Designing a minibinder against a Fur family regulator

The target is a Fur family transcriptional regulator from Catenulispora.

Target sequence: MPGYVTRQRQIIAECLTGHAEFITVQDLHHLMRSAGHRIGLSTVYRTLSALVAAGAADTFRDTSGVQHYRARTTGDHQHYLVCRDCGISEPVASDIVERWAEDTARRLGFAEVAHVVELSGVCRTCQKPDGLCL

Starting binder sequence: QDLLEAVEELEEEEDDEEVYRRSRAALRAYRNNPNRQVRAALNAALYLYQDEDEYEYEDEDYEEDRRFMRRRLRQNLRWLRRLLRRIRRNQ

Co-folded model of the target and the binder:
Amino acid sequence: MPGYVTRQRQIIAECLTGHAEFITVQDLHHLMRSAGHRIGLSTVYRTLSALVAAGAADTFRDTSGVQHYRARTTGDHQHYLVCRDCGISEPVASDIVERWAEDTARRLGFAEVAHVVELSGVCRTCQKPDGLCL
Amino acid sequence: QDLLEAVEELEEEEDDEEVYRRSRAALRAYRNNPNRQVRAALNAALYLYQDEDEYEYEDEDYEEDRRFMRRRLRQNLRWLRRLLRRIRRNQ
């Protein structure tokens, strides 16, 4: 049982990595079926959620509320601004954050530094007077 | 009944399993909505029903997977309601 679940999760991660671009769960699931894999949708969702939690994948939610995923590559570290009211997320340019983290680590003599930056706010839609996004 | 009213009614149900059972047919009735963003949201929600039965039934995670997918549907309904309210407001 554990080996079977691990194999399915490896297939999902490999398919995501092989695509390289942001993809919806539906499109990823279609690609996997086209490659001959019959993996349940719940396993796909749970694996993607676990990859995001482990820092191995990025995710954002588009304006229709549909969630997209991408495998994170070495050196491709992106941050997202997330609406705390509706959960929509937008990718943000991170060069300044990366330089700041590198400079800080160098200045303080630390090695193998990792950082977590979470940006949370209220999206343009949720700022409207009705506030019904809550 | 329009789609926003249907979604709001579905969200009133507190039993996640009942919401899951009732939502498929209700959402499918509106799958040809003229708004592109609404169609995308409907398709995402309806896709949650695609292959739930192909999951390994004797897996110890089966009940956790069911609860996870029910929560995903409820999240999709919340997002769909918010989208529909924004569209109505702008009209």

All structures and outcomes described here are computed predictions, and none has been measured.

1. The binder's N43, in helix 3, only grazes the target's Q26. Is N43D a good idea or a bad idea for binding? Result: Good idea; predicted affinity rises, and N43D is carried forward. The aspartate also just grazes Q26, so the contacts do not explain the gain.

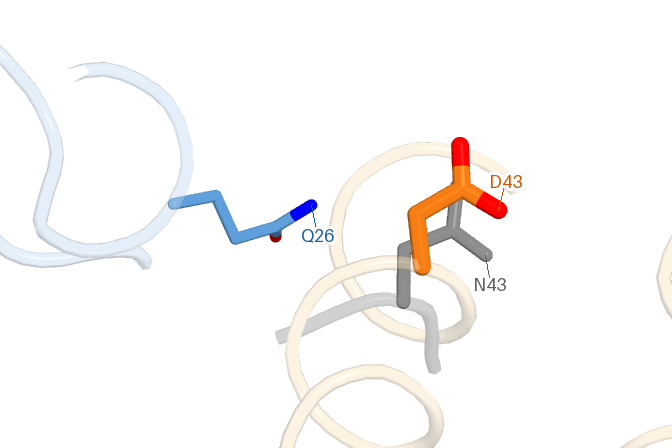
N43D near the target's Q26, with the old side chain in gray, the new one in orange and target residues in blue. Dashes in these pictures mark polar contacts in a single prediction; the text goes by what most predictions agree on, which may be fewer bonds.

2. D59 sits in a binder loop and has no lasting contact with the target. Does the D59E variant hold on as well as the best design so far? Result: No, it is predicted to hold on less well. The glutamate keeps the charge and likewise finds no steady partner, leaving the cause unclear.

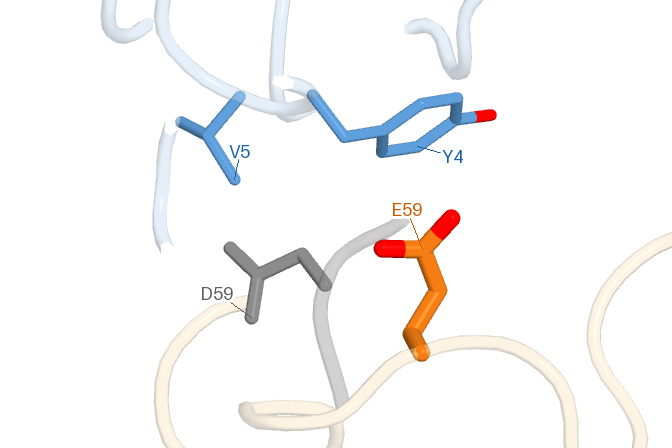
D59E, shown with the target's Y4 and V5.

3. The binder's A44, in helix 3, lightly touches the target's Q26 and V66, while E64, in helix 4, rests against the target's R46 and shares a backbone hydrogen bond with it. What is the call on A44Y with E64R: keep, cut or indifferent? Result: Cut; predicted binding worsens sharply. The variant cannot be placed reliably on the target. Tyrosine may crowd a small space, or arginine may repel R46, but the effects cannot be separated.

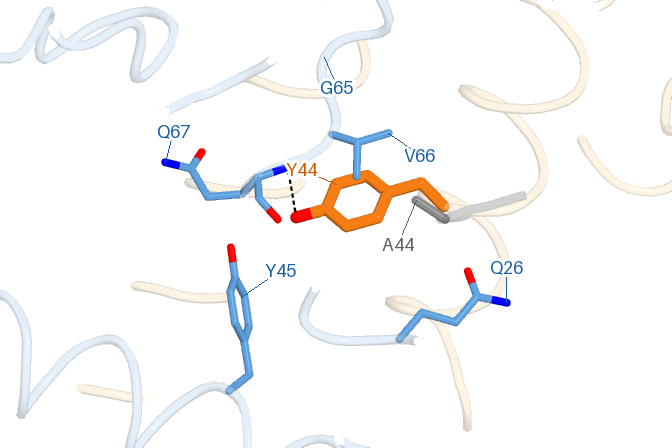
A44Y among the target's Q26, Y45, G65, V66 and Q67.

4. L48, in binder helix 3, lies against the target's Y45, and the binder's loop residue Y55 against the target's R38. Is L48E with Y55M a good idea or a bad one? Result: Bad idea; modelled binding drops steeply. No dependable bound arrangement emerges. Putting a charge where leucine covers an aromatic ring is plausibly costly, though losing Y55 may also matter.

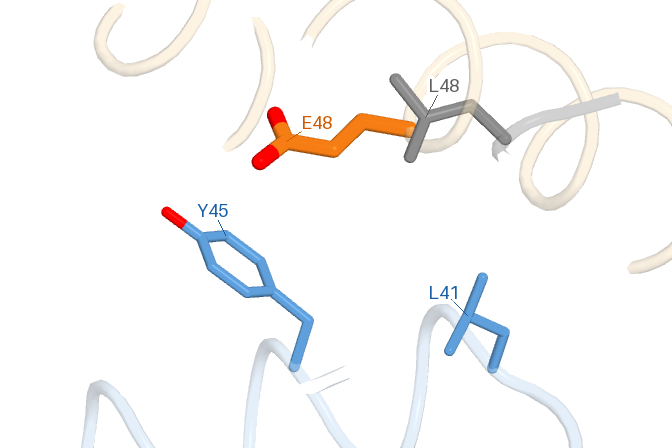
L48E beside the target's L41 and Y45.

5. In binder helix 4, F68 presses on the target's Y45 and R46, and W79 on the target's R61 and G65. Does a variant with F68D and W79Y hold on as well as before? Result: No, its predicted hold is far weaker. D68 scarcely reaches Y45 and R46, whereas Y79 retains the tryptophan's partners and hydrogen-bonds to R61. The binder shifts, and its R86 loses a hydrogen bond to the backbone of the target's T63. The missing phenyl ring is a plausible cause, but neither mutation is tested alone.

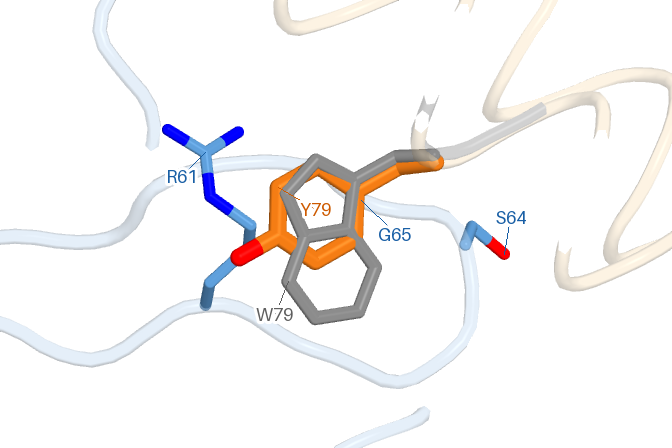
W79Y with the target's R61, S64 and G65, the old binder overlaid on the new pose.

6. In binder helix 3, Q37 hydrogen-bonds to the target's T63 and shares a backbone hydrogen bond with its S64. The binder's Y47, in the same helix, nestles among the target's Q26, H29, H30 and L41, hydrogen-bonding to H29. Q37R with Y47W: keep, cut or indifferent? Result: Cut; computed binding is much worse. The binder's position becomes uncertain. Both replacements are larger, and either could disrupt closely fitted hydrogen bonds.

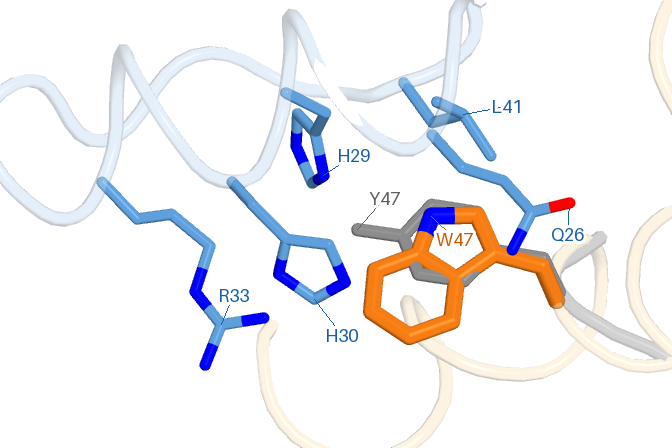
Y47W overlaid on the earlier design's pose, with the target's Q26, H29, H30, R33 and L41.

7. Y47L removes the binder's ring beside the target's H29 and H30, and E64Q removes its charge beside the target's R46. Is the pair a good idea or a bad idea? Result: Bad idea; expected affinity falls a long way. No trustworthy complex is predicted. Leucine lacks tyrosine's flat face and hydroxyl, and glutamine attracts arginine less than glutamate does, so either change may contribute.

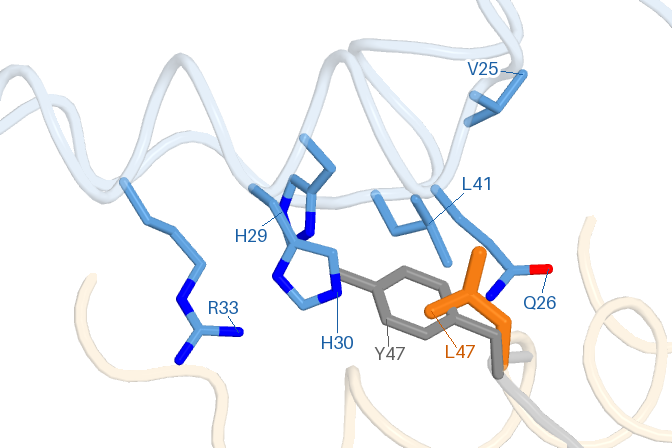
Y47L overlaid on the earlier design's pose, with the target's V25, Q26, H29, H30, R33 and L41.

8. Q75, in binder helix 4, has no regular partner on the target. Does the Q75E variant hold on as well as the best design so far? Result: Yes, about as well in the prediction, and it is not adopted here. E75 forms a salt bridge with the target's R61. The binder's Q37 also gains a hydrogen bond to the target's D85, and its L83 meets the target's S64. The new polar contacts may only repay the cost of displacing water.

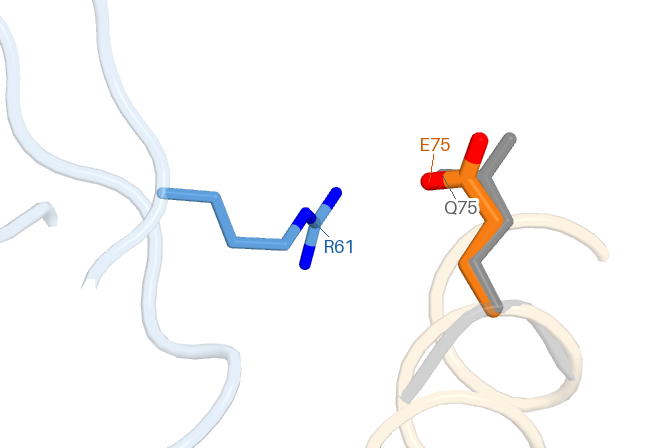
Q75E with the target's R61, the old binder overlaid on the new pose.

9. The binder's loop residue Y57 brushes the target's G40, while its F68 covers the target's Y45 and R46. What is the call on Y57M with F68K: keep, cut or indifferent? Result: Cut; predicted binding worsens greatly. The variant has no well-defined position on the target. Variants with either charge at binder position 68 have now fared badly, which hints at a need for a nonpolar ring, although each carries a second mutation.

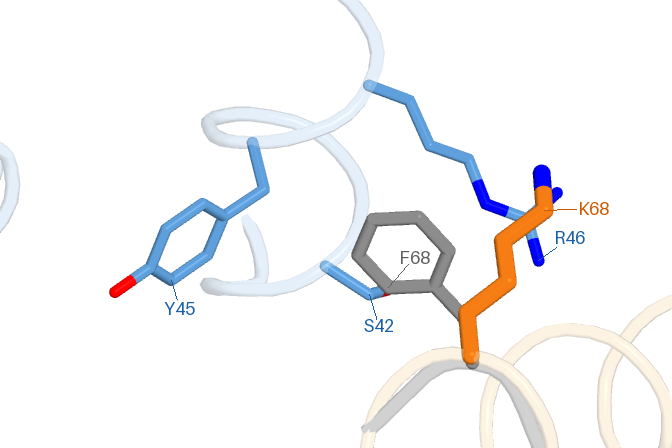
F68K overlaid on the earlier design's pose, with the target's S42, Y45 and R46.

10. Neither D59 in the binder's loop nor R82 in its helix 4 touches the target consistently. Is D59F with R82F a good idea or a bad idea? Result: Bad idea; modelled binding drops. F59 leans on the target's M1, while F82 finds no partner. Exposing oily rings to water may outweigh that contact, or, given the D59E result, aspartate itself may be useful at position 59.

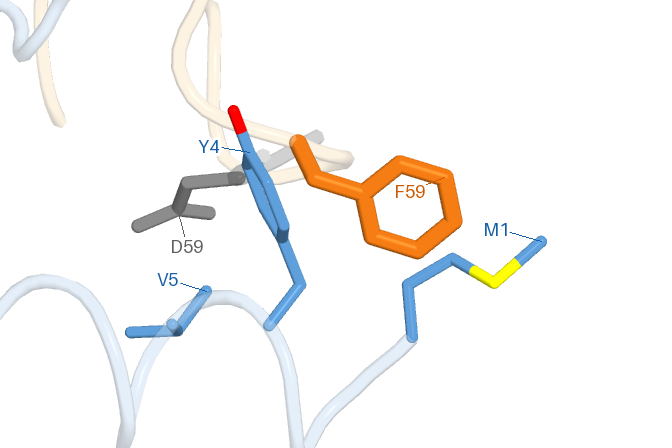
D59F with the target's M1, Y4 and V5.

11. Y57F takes the hydroxyl off the binder's loop tyrosine that skims the target's G40. Does this variant hold on as well as before? Result: Yes, its predicted hold is about the same, and the best design so far keeps Y57. F57 makes no lasting contact, which suggests that the hydroxyl and the light touch on G40 contribute little.

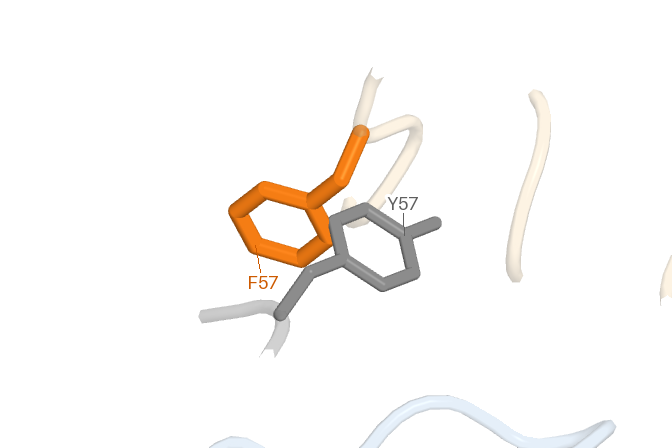
Y57F, the old binder overlaid on the new pose, with no target residue near enough to draw.

12. The binder's Y47 fits against the target's Q26, H29, H30 and L41, whereas its R82 has no steady partner. Y47D with R82V: keep, cut or indifferent? Result: Cut; computed binding is far poorer. No reliable bound structure is found. A short, charged aspartate probably cannot cover the surface that tyrosine does, though valine, a poor helix former, could do harm too.

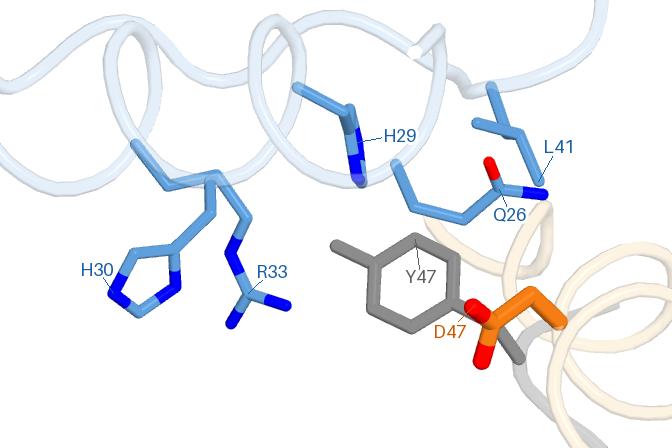
Y47D among the target's Q26, H29, H30, R33 and L41.

13. In binder helix 4, D65 touches and hydrogen-bonds to the target's S42 and forms a salt bridge with its R46, while the binder's Q75 is unengaged. Is D65N with Q75E a good idea or a bad idea? Result: Good idea; predicted affinity rises, and both mutations are carried forward. N65 keeps the S42 contacts and trades the salt bridge for a hydrogen bond to R46. E75 lies along the target's R61 in a salt bridge, and the binder's L83 meets the target's S64. Since Q75E alone changes little, the gain seems to need D65N, by itself or in combination. A neutral amide may be cheaper to withdraw from water than a carboxylate.

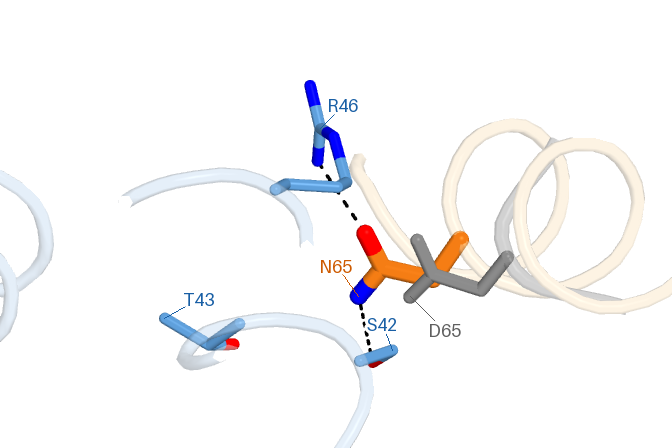
D65N with the target's S42, T43 and R46.

14. M69, in binder helix 4, is tucked against the target's L41, S42 and Y45. Does the M69N variant hold on as well as the best design so far? Result: No, it is expected to hold on less well. N69 has no steady contact, the binder moves, and its E64 no longer rests on the target's R46. Asparagine is probably too short and polar to replace methionine on this largely nonpolar patch.

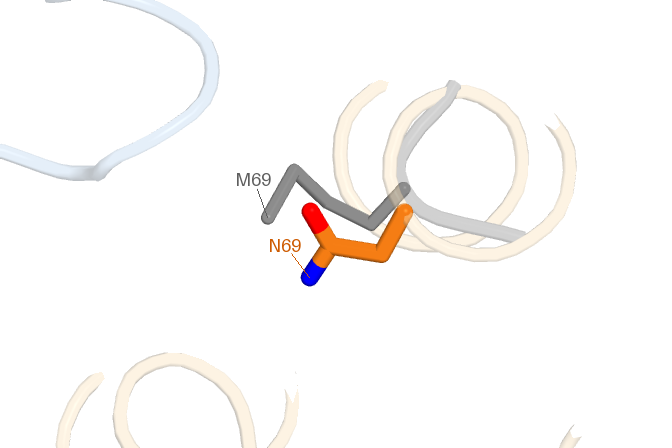
M69N, the old binder overlaid on the new pose, with no target residue near enough to draw.

15. A41, in binder helix 3, just reaches the target's S64 and V66, and the binder's W79 lies over the target's R61 and G65. A41I with W79R: keep, cut or indifferent? Result: Cut; modelled binding worsens severely. The binder cannot be positioned with confidence. The new arginine would face the like charge of R61, and the branched isoleucine may need more room than is available.

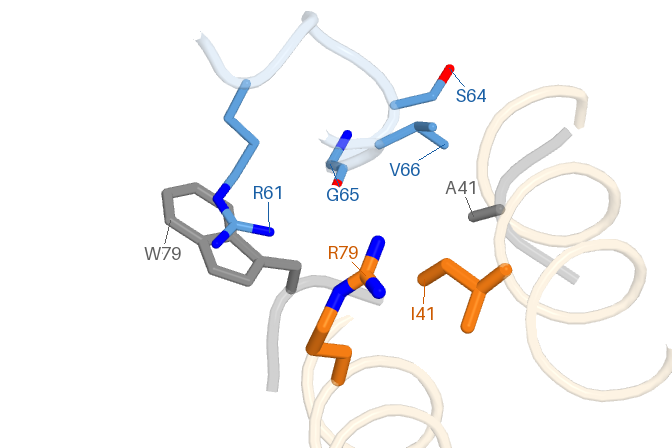
W79R and A41I with the target's R61, S64, G65 and V66.

16. The binder's Q37 hydrogen-bonds with the target's T63 and S64, and its Y47 with the target's H29. Is Q37E with Y47F a good idea or a bad idea? Result: Bad idea; predicted binding drops. E37 hardly meets T63 and S64, and F47 keeps the target's Q26 and L41 but leaves H29 and H30. As the binder shifts, its W79 gains contact with S64, but its A44 and E75 part from the target's V66 and R61 respectively. Each mutation removes a hydrogen-bond donor, which suggests that similar shape is not enough at one or both sites.

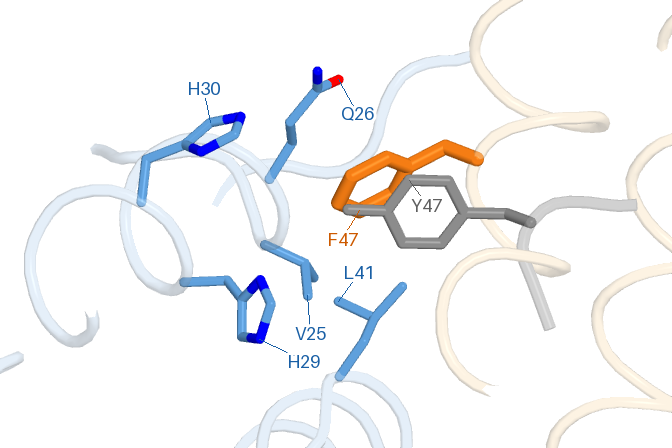
Y47F with the target's V25, Q26, H29, H30 and L41.

17. In binder helix 4, E64 forms a salt bridge with the target's R46, and R72 rests on the target's Y45. Does a variant with E64W and R72G hold on as well as before? Result: No, its computed hold is much weaker. No convincing placement emerges. Tryptophan cannot form the salt bridge, and glycine removes a side chain and may loosen the helix, so either could be responsible.

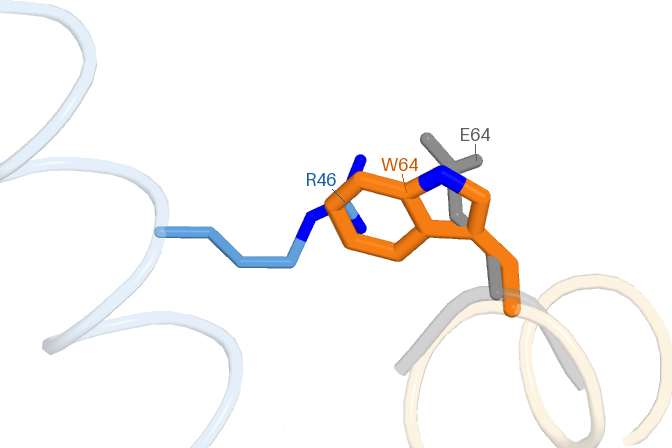
E64W overlaid on the earlier design's pose, with the target's R46.

18. A40, in binder helix 3, makes only glancing contact with the target's S64 and V66. What is the call on A40R: keep, cut or indifferent? Result: Indifferent; predicted binding is about flat, and A40 stays. The arginine reaches the target's D62 to form a salt bridge, and the binder shifts. The cost of restraining a long, flexible side chain may cancel the benefit.

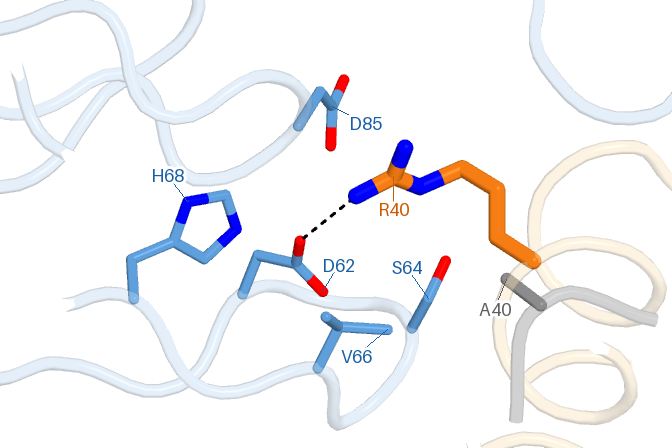
A40R with the target's D62, S64, V66, H68 and D85.

19. The binder's D43 only grazes the target's Q26, and its R72 leans on the target's Y45. Is D43E with R72Q a good idea or a bad idea? Result: Good idea; modelled affinity rises, and both mutations are kept. E43 now sits against Q26 and hydrogen-bonds to it, while Q72 stays on Y45 and adds a hydrogen bond. The binder's E75 loses its close packing with the target's R61 but keeps the salt bridge. Longer reach at position 43 and less positive charge near R61 may both help, though neither is tested separately.

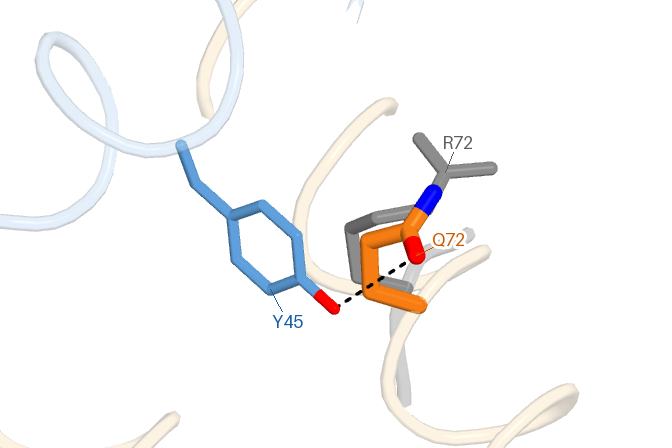
R72Q beside the target's Y45.

This last variant is the best design overall and is predicted to bind far better than the start. It carries N43E (by way of N43D), D65N, R72Q and Q75E.

Final binder sequence: QDLLEAVEELEEEEDDEEVYRRSRAALRAYRNNPNRQVRAALEAALYLYQDEDEYEYEDEDYEENRRFMRRQLRENLRWLRRLLRRIRRNQ

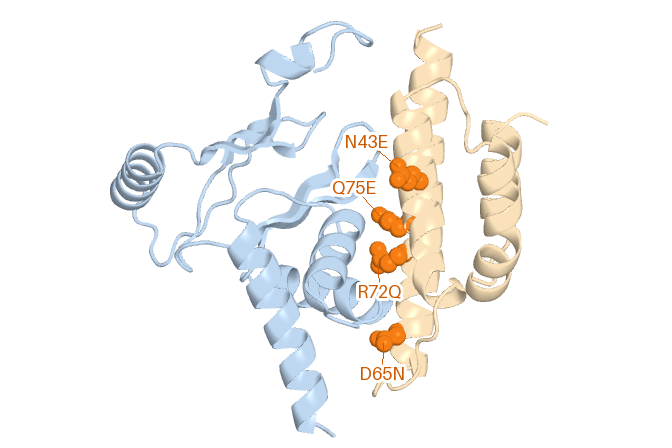
The final complex, with the target in pale blue, the binder in pale orange and the side chains that differ from the start as orange spheres.

The predictions favor a binder that lays aromatic and other nonpolar side chains from helices 3 and 4 across the target. Tyrosine at binder position 47 supplies a ring for the target's Q26, H29, H30 and L41, and a hydrogen bond for H29. The binder's L48, F68 and M69 gather around the target's Y45, its W79 covers the target's R61 and G65, and its small A44 fits against the target's V66. Of these positions only 69 is tested alone, so the others rest on paired mutations.

Around that core, the predictions favor polar side chains matched to their partners. Neutral amides at binder positions 37, 65 and 72 hydrogen-bond to the target's T63, its S42 and R46, and its Y45 respectively. Glutamates at binder positions 43, 64 and 75 meet the target's Q26, R46 and R61. The binder's D51 hydrogen-bonds to the backbone of the target's L41 and S42, and in its loop E54, D59 and D61 engage the target's R33, T43 and R46.

The predictions argue against short polar or charged residues in the core, replacing the binder's Y47, and placing positive charge opposite the target's R46 or R61. More tentatively, they disfavor bulk at binder positions 41 and 44 and glycine within helix 4. An added salt bridge alone, as with Q75E or A40R, leaves predicted binding about where it is.